# Substitutions in a Nanobody Paratope Against an ABC Transporter ATP-Binding Protein

The target is the ATP-binding protein of an iron ABC transporter from Actinomyces, possibly a single domain of it. Proteins of this family hydrolyse ATP to power transport across the membrane. The binder is a nanobody of 112 residues. Both chains are numbered straight through from their first residue.

Target sequence: MTRVLLLDDVSLHRGSTQILDHLSWRVDEGQHWVVLGPNGAGKTTAARIAGARLFPSSGAVEVLGRRLGRVDISELHPRIGLSSSAMASTFQAGDRVLDIVLSASYGRIGVWREEYEDKDTERATALLTALGSGALIERPWASLSSGERKRVEIARALMPDPELLILDEPASGLDVAGREQLLGALSQIVATPSSPTMIMVTHHLEEIPVGFTHALALRDGRAVGAGALDEVLTSSTMSAAFGLPLEIARDRGRFTARGLSGPAVRSGDHQS

Starting nanobody sequence: EVQLVESGGGLVQAGGSLRLSCVASGIDIDEYFMAWYRQPPGNERDWVATISEGSTLYADSVKGRFTVSRDNAKNTLYLQMNSLEPEDTATYYCWDYDNDIWGQGTLVTVSS

Structures and outcomes here are both computed: a structure prediction model scores each interface, and no assay has tested whether any of these designs binds.

## The site and the starting interface

The modelled site combines helical residues of the target (R48, G51, I73, S74, H77, A86, M87, T90) with loop residues, notably R53, L54, F55, D72 and G107. It offers greasy surface at F55 and I73, and positive charge at R14, R48 and R53.

In the nanobody, CDR1 places Y32 on the target's A86 and F33 on R53, F55 and I73. In CDR2, T50 and L57 lie on F55, S52 hydrogen-bonds to the backbone of R53, and E53 forms salt bridges with R14 and R48. CDR3 supplies W95, Y97, D98 and D100, which face R53, I73, S74 and H77. Framework residues also take part: Y37 hydrogen-bonds to D72 and S74, while V2, W47 and W102 add contacts at the edges.

Each trial below makes one substitution in the working design, the best design found up to that point.

## Trial 1: Y97F

Y97, in CDR3, becomes phenylalanine. The tyrosine side chain hydrogen-bonds to the backbone of the target's G51 and lies against R53, I73 and H77; its own backbone also bonds to H77. Phenylalanine keeps the ring and loses only the hydroxyl.

The variant is predicted to bind far worse, and the working design is unchanged. The model reaches no trustworthy placement for F97, so its contacts cannot be read. The likely reason is the lost hydroxyl, without which the side chain cannot make the hydrogen bond to G51.

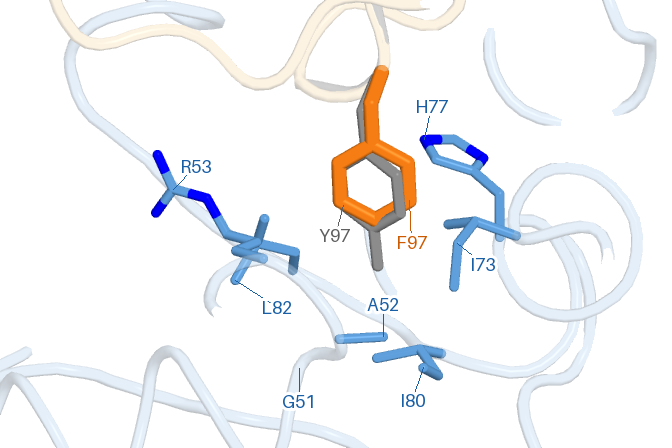
Close-up of Y97F laid onto the earlier design's pose, with the old side chain gray, the new one orange, and target residues G51, A52, R53, I73, H77, I80 and L82 blue. Here and below, any dashes link polar atoms that lie close in one sampled model; the text counts only contacts that most of the models share.

## Trial 2: Y97R

The same tyrosine, with the same contacts to G51, R53, I73 and H77, is now replaced by arginine, which is long, flexible and positively charged.

By the model, this nanobody is far less likely to bind, and Y97 stays. Again no reliable pose emerges. Arginine can donate hydrogen bonds, but it has no aromatic ring and would bring positive charge near the target's R53, which probably counts against it.

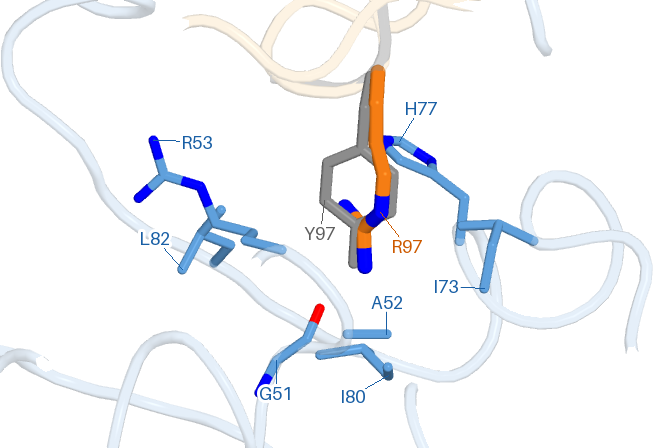
Close-up of Y97R laid onto the earlier design's pose, with target residues G51, A52, R53, I73, H77, I80 and L82.

## Trial 3: L57D

L57 sits at the end of CDR2, where its greasy side chain rests on the target's F55. The substitution puts a short, negatively charged aspartate there.

Predicted binding is much weaker, so the working design keeps L57. The model gives no dependable position for D57. A charged group is a poor partner for the phenylalanine ring, which may be why the change is costly.

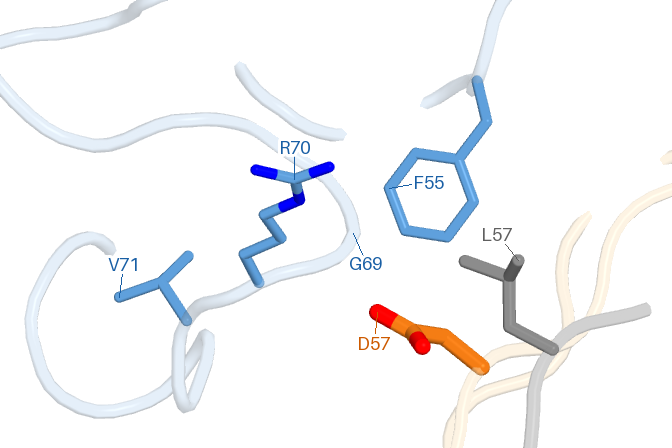
Close-up of L57D, with target residues F55, G69, R70 and V71.

## Trial 4: D100T

D100, late in CDR3, lies against H77 on a helix of the target. Threonine removes the negative charge but keeps some polarity, in a branched side chain.

The variant ranks far worse and is not carried forward. With no confident placement of T100, the contacts do not explain the drop. Threonine differs from aspartate in both charge and shape, and this trial cannot separate the two.

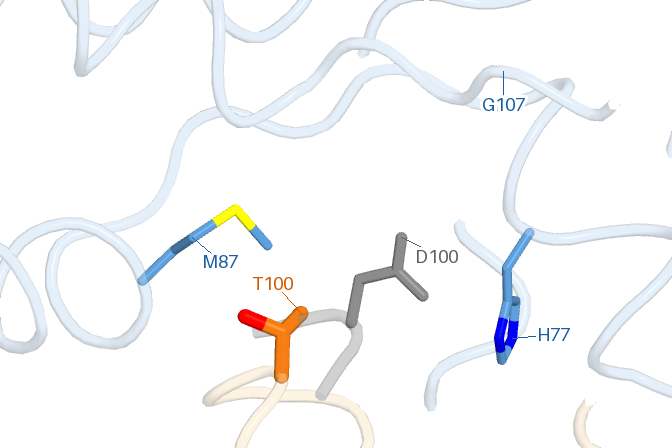
Close-up of D100T, with target residues H77, M87 and G107.

## Trial 5: Y97L

Position 97 is changed again, this time to leucine. The tyrosine being replaced combines packing on R53, I73 and H77 with its side-chain hydrogen bond to the backbone of G51. Leucine is greasy but has neither ring nor hydroxyl.

The model expects a large loss of binding, and Y97 remains in place. L97 has no settled pose. Greasiness alone appears not to be enough here, in keeping with a need for the tyrosine's polar group.

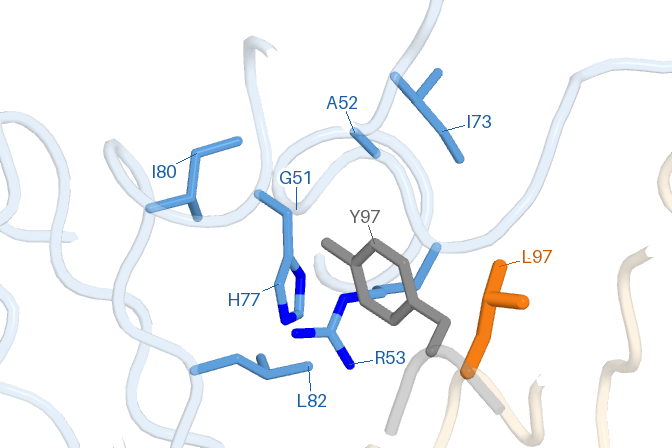
Close-up of Y97L, with target residues G51, A52, R53, I73, H77, I80 and L82.

## Trial 6: D98W

D98, the CDR3 neighbour of Y97, forms a salt bridge with the target's R53. Tryptophan exchanges this small acid for a large, neutral aromatic.

This substitution is predicted to diminish binding severely, so D98 is retained. The model does not place W98 with confidence. Tryptophan cannot form the salt bridge, and its bulk may also be hard to fit.

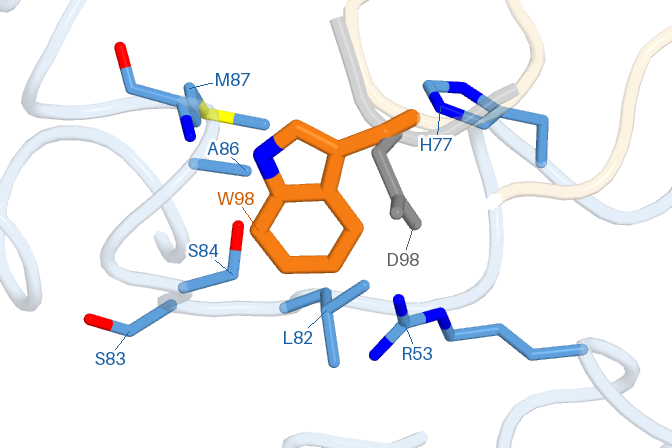
Close-up of D98W laid onto the earlier design's pose, with target residues R53, H77, L82, S83, S84, A86 and M87.

## Trial 7: E53D

E53, in CDR2, makes salt bridges with the target's R14 and R48 and also packs on R14 and L54. Aspartate carries the same charge on a side chain one carbon shorter.

Predicted binding is about the same, and the working design keeps E53. D53 holds the salt bridge with R14, while the one with R48 and the packing are gone. The preserved negative charge probably accounts for much of the tolerance.

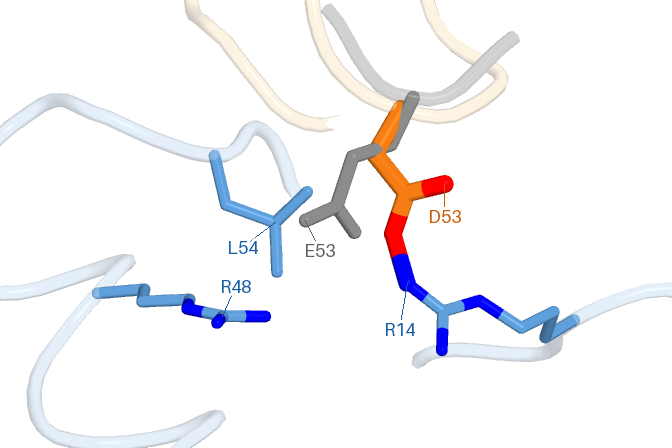
Close-up of E53D, with target residues R14, R48 and L54.

## Trial 8: L57Y

At position 57, where leucine rests on the target's F55, the new side chain is tyrosine: larger, aromatic and uncharged.

The model sees essentially no difference, and L57 stays. Y57 still packs on F55. An aromatic ring can plausibly replace leucine against another ring, though the extra size brings no predicted gain.

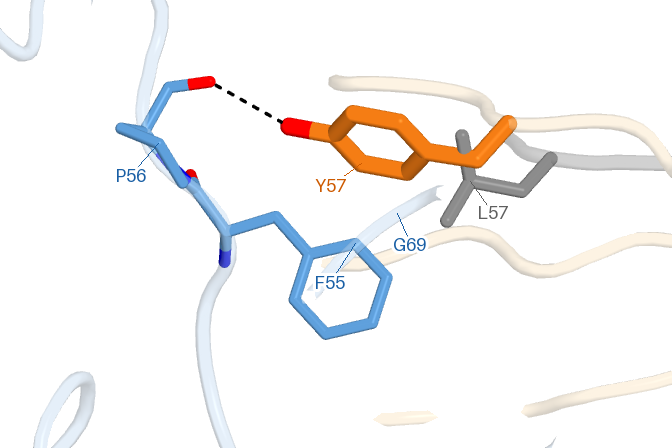
Close-up of L57Y, with target residues F55, P56 and G69.

## Trial 9: D98N

D98, the salt-bridge partner of R53, becomes asparagine. The two side chains are nearly the same size, so the main difference is the loss of negative charge.

By the model, binding is far less likely, and the aspartate is kept. N98 is not placed reliably. Because size barely changes, the result suggests that the charge facing R53 is what matters at this position.

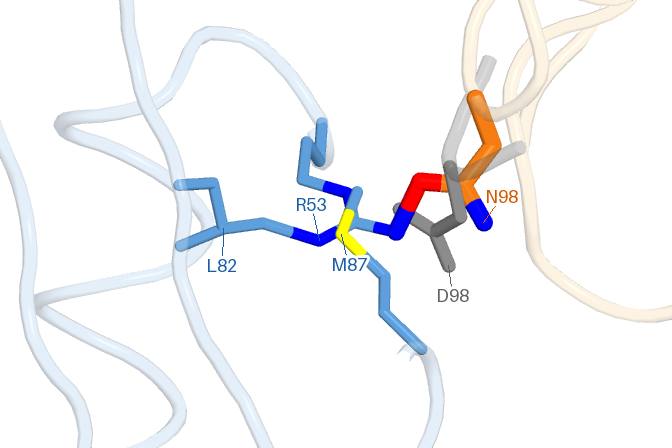
Close-up of D98N, with target residues R53, L82 and M87.

## Trial 10: Y97A

Alanine cuts the Y97 side chain back to a single methyl group. That takes away both the hydrogen bond to the backbone of G51 and most of the surface lying on R53, I73 and H77.

The variant ranks far worse, leaving the working design as it was. No confident pose is found for A97. Loss of both the ring and the hydroxyl is a sufficient likely cause.

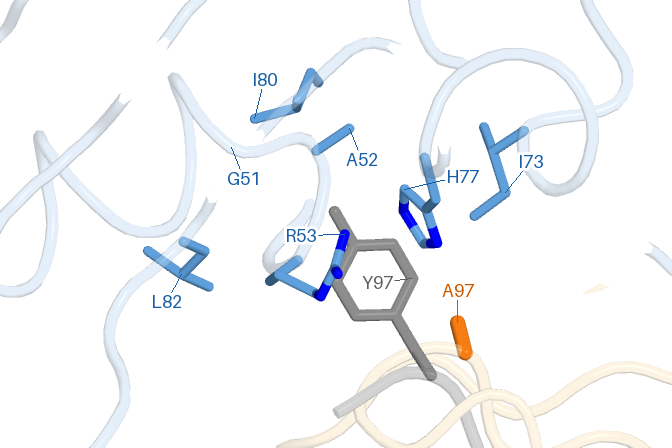
Close-up of Y97A, with target residues G51, A52, R53, I73, H77, I80 and L82.

## Trial 11: D100A

D100, which touches H77 of the target, is reduced to alanine, a small side chain with no charge or polar group.

Predicted binding falls sharply, and D100 is retained. The model offers no firm placement of A100. Alanine is probably too small to replace the contact with H77.

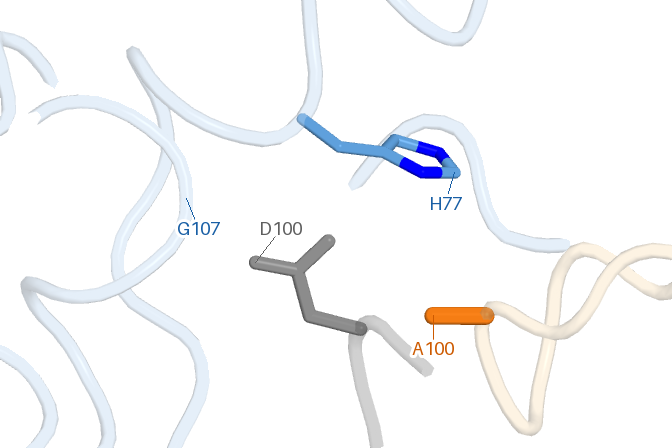
Close-up of D100A, with target residues H77 and G107.

## Trial 12: W95F

W95 opens the CDR3 contact surface, covering I73, S74 and H77 on one helix of the target. Phenylalanine is also aromatic, but smaller.

The substitution is predicted to weaken binding greatly, so W95 stays. F95 has no dependable pose. Since aromaticity is kept, the smaller surface is the likeliest explanation.

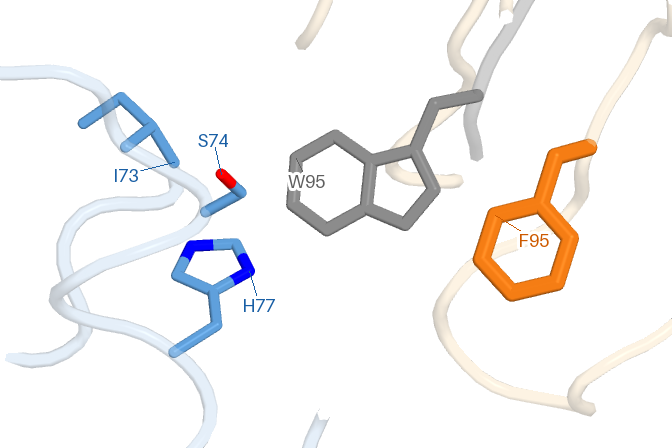
Close-up of W95F, with target residues I73, S74 and H77.

## Trial 13: F33M

F33, in CDR1, packs on R53, F55 and I73 of the target. Methionine is also greasy, but its chain is flexible and unbranched where phenylalanine has a rigid ring.

This nanobody is predicted to bind far better, and it becomes the working design, with M33 carried forward. M33 touches the same three target residues, and Y97 now also packs on A52. Methionine's flexibility may suit this mixed surface, but the contacts hardly explain so large a gain.

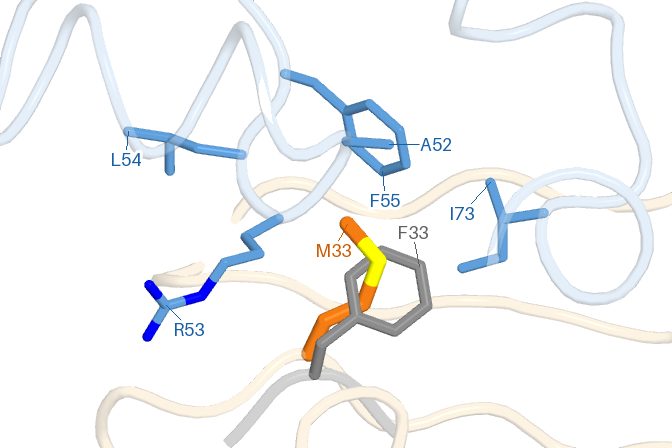
Close-up of F33M, with target residues A52, R53, L54, F55 and I73.

## Trial 14: S55G

S55, in CDR2, makes only slight contact with the target's F55. Glycine removes its side chain altogether and leaves the backbone freer to move.

Predicted binding is weaker, and the working design keeps S55. G55 has no lasting contact with the target. Nearby, S52 exchanges its hydrogen bond to the backbone of R53 for one to the backbone of F55 and packs on L54, as does M33. Added loop flexibility may be the cost, since the contacts gained would not suggest a loss.

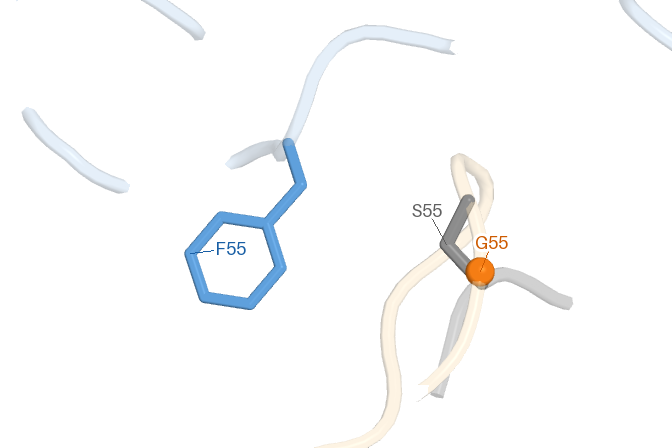
Close-up of S55G, with target residue F55.

## Trial 15: Y97F

Y97F returns, now alongside M33. In this working design, Y97 keeps its hydrogen bonds with G51 and H77 and packs on A52, R53, I73, H77 and L82.

The model again ranks the phenylalanine variant far worse, and Y97 is kept. F97 has no reliable pose here either. The result agrees with the first test of this substitution: the hydroxyl seems to be needed whether residue 33 is phenylalanine or methionine.

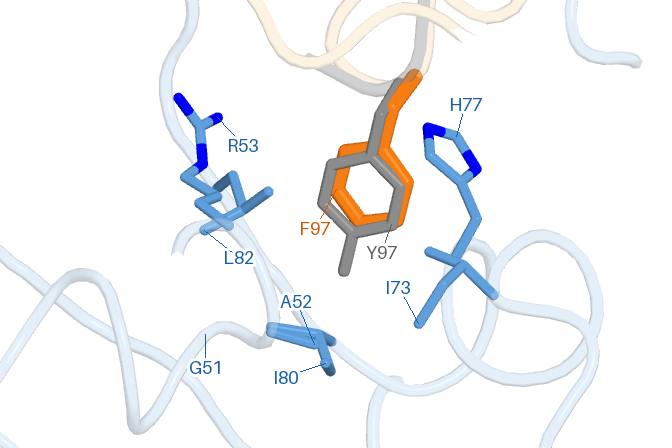
Close-up of Y97F in the design carrying M33, with target residues G51, A52, R53, I73, H77, I80 and L82.

## Trial 16: L57R

L57, still resting on the target's F55, is replaced by arginine, which is longer and positively charged.

Binding is predicted to be far worse, and L57 remains. Yet R57 packs on F55 and G69 and hydrogen-bonds to the backbone of P56. Elsewhere W47, D98 and D100 gain packing, while Y97 loses L82. This tally does not explain the drop; placing a charge in a greasy spot close to the target's R70 is one possible reason.

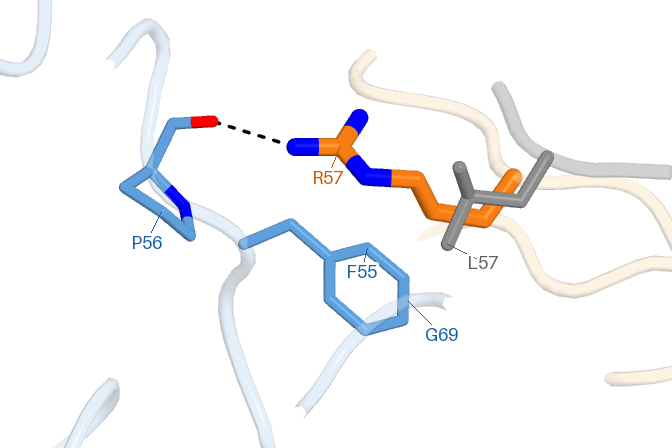
Close-up of L57R, with target residues F55, P56 and G69.

## Trial 17: D100N

D100, packed on H77, becomes asparagine, which is almost the same size and still polar but carries no charge.

The variant is predicted to bind better, and it becomes the working design, with N100 joining M33. N100 packs on H77 and also on G107 in a neighbouring loop. A neutral side chain of this size and polarity seems to suit the spot.

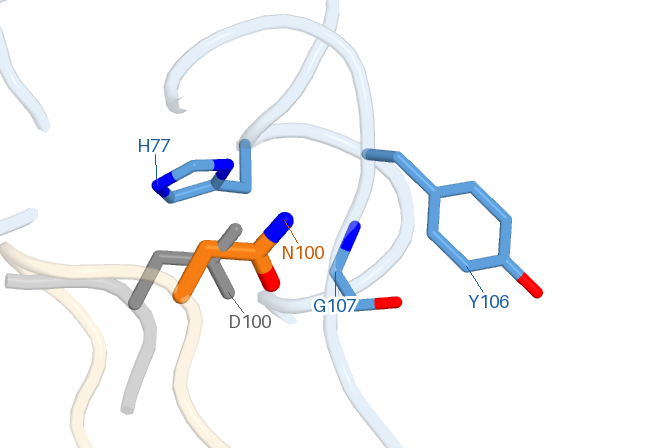
Close-up of D100N, with target residues H77, Y106 and G107.

## The final design

The best design overall carries F33M and D100N, and is predicted to bind far better than the starting nanobody. The model is moderately confident in its interface.

Final nanobody sequence: EVQLVESGGGLVQAGGSLRLSCVASGIDIDEYMMAWYRQPPGNERDWVATISEGSTLYADSVKGRFTVSRDNAKNTLYLQMNSLEPEDTATYYCWDYDNNIWGQGTLVTVSS

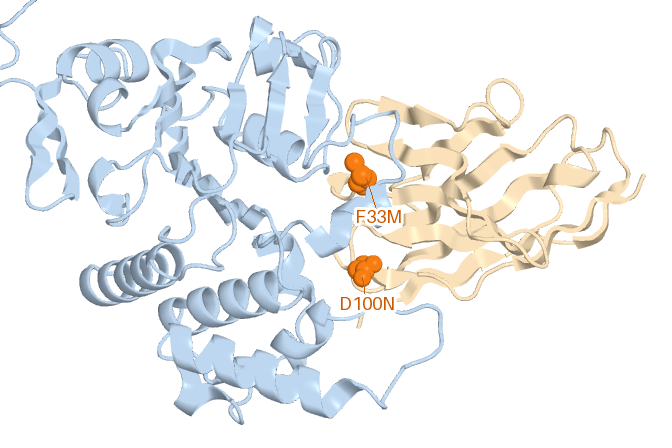
The whole final complex, with the target pale blue, the binder pale orange, and the side chains that differ from the start shown as orange spheres.

## What this target wants from a binder

The predictions favor a CDR3 that stays close to the original. Position 97 calls for tyrosine: phenylalanine, leucine, arginine and alanine all fare far worse, which points to a ring and a hydroxyl acting together beside G51, R53, I73 and H77. Position 98 needs a negative charge facing R53, since even the closely matched asparagine fails. Position 95 favors the full breadth of tryptophan over I73, S74 and H77, though only phenylalanine was tried against it.

Position 100, beside H77 and G107, favors asparagine over aspartate. Removing the charge is not enough in itself, because threonine and alanine are also neutral and both rank far worse. Size and polarity seem to count together.

Around F55, position 57 wants an uncharged side chain with some bulk. Leucine and tyrosine serve about equally, while aspartate and arginine are to be avoided. Position 33 favors methionine over phenylalanine, for reasons the contacts leave open. Position 53 accepts either acid near R14 and R48, and serine is preferred to glycine at position 55.

For a new binder to this site, the predictions therefore favor acids opposite the target's arginines, uncharged bulk on F55, and a tyrosine and a tryptophan over the helix bearing I73 and H77. They advise against trimming those aromatics or neutralising D98. Only experiment can show whether these preferences hold for real binding.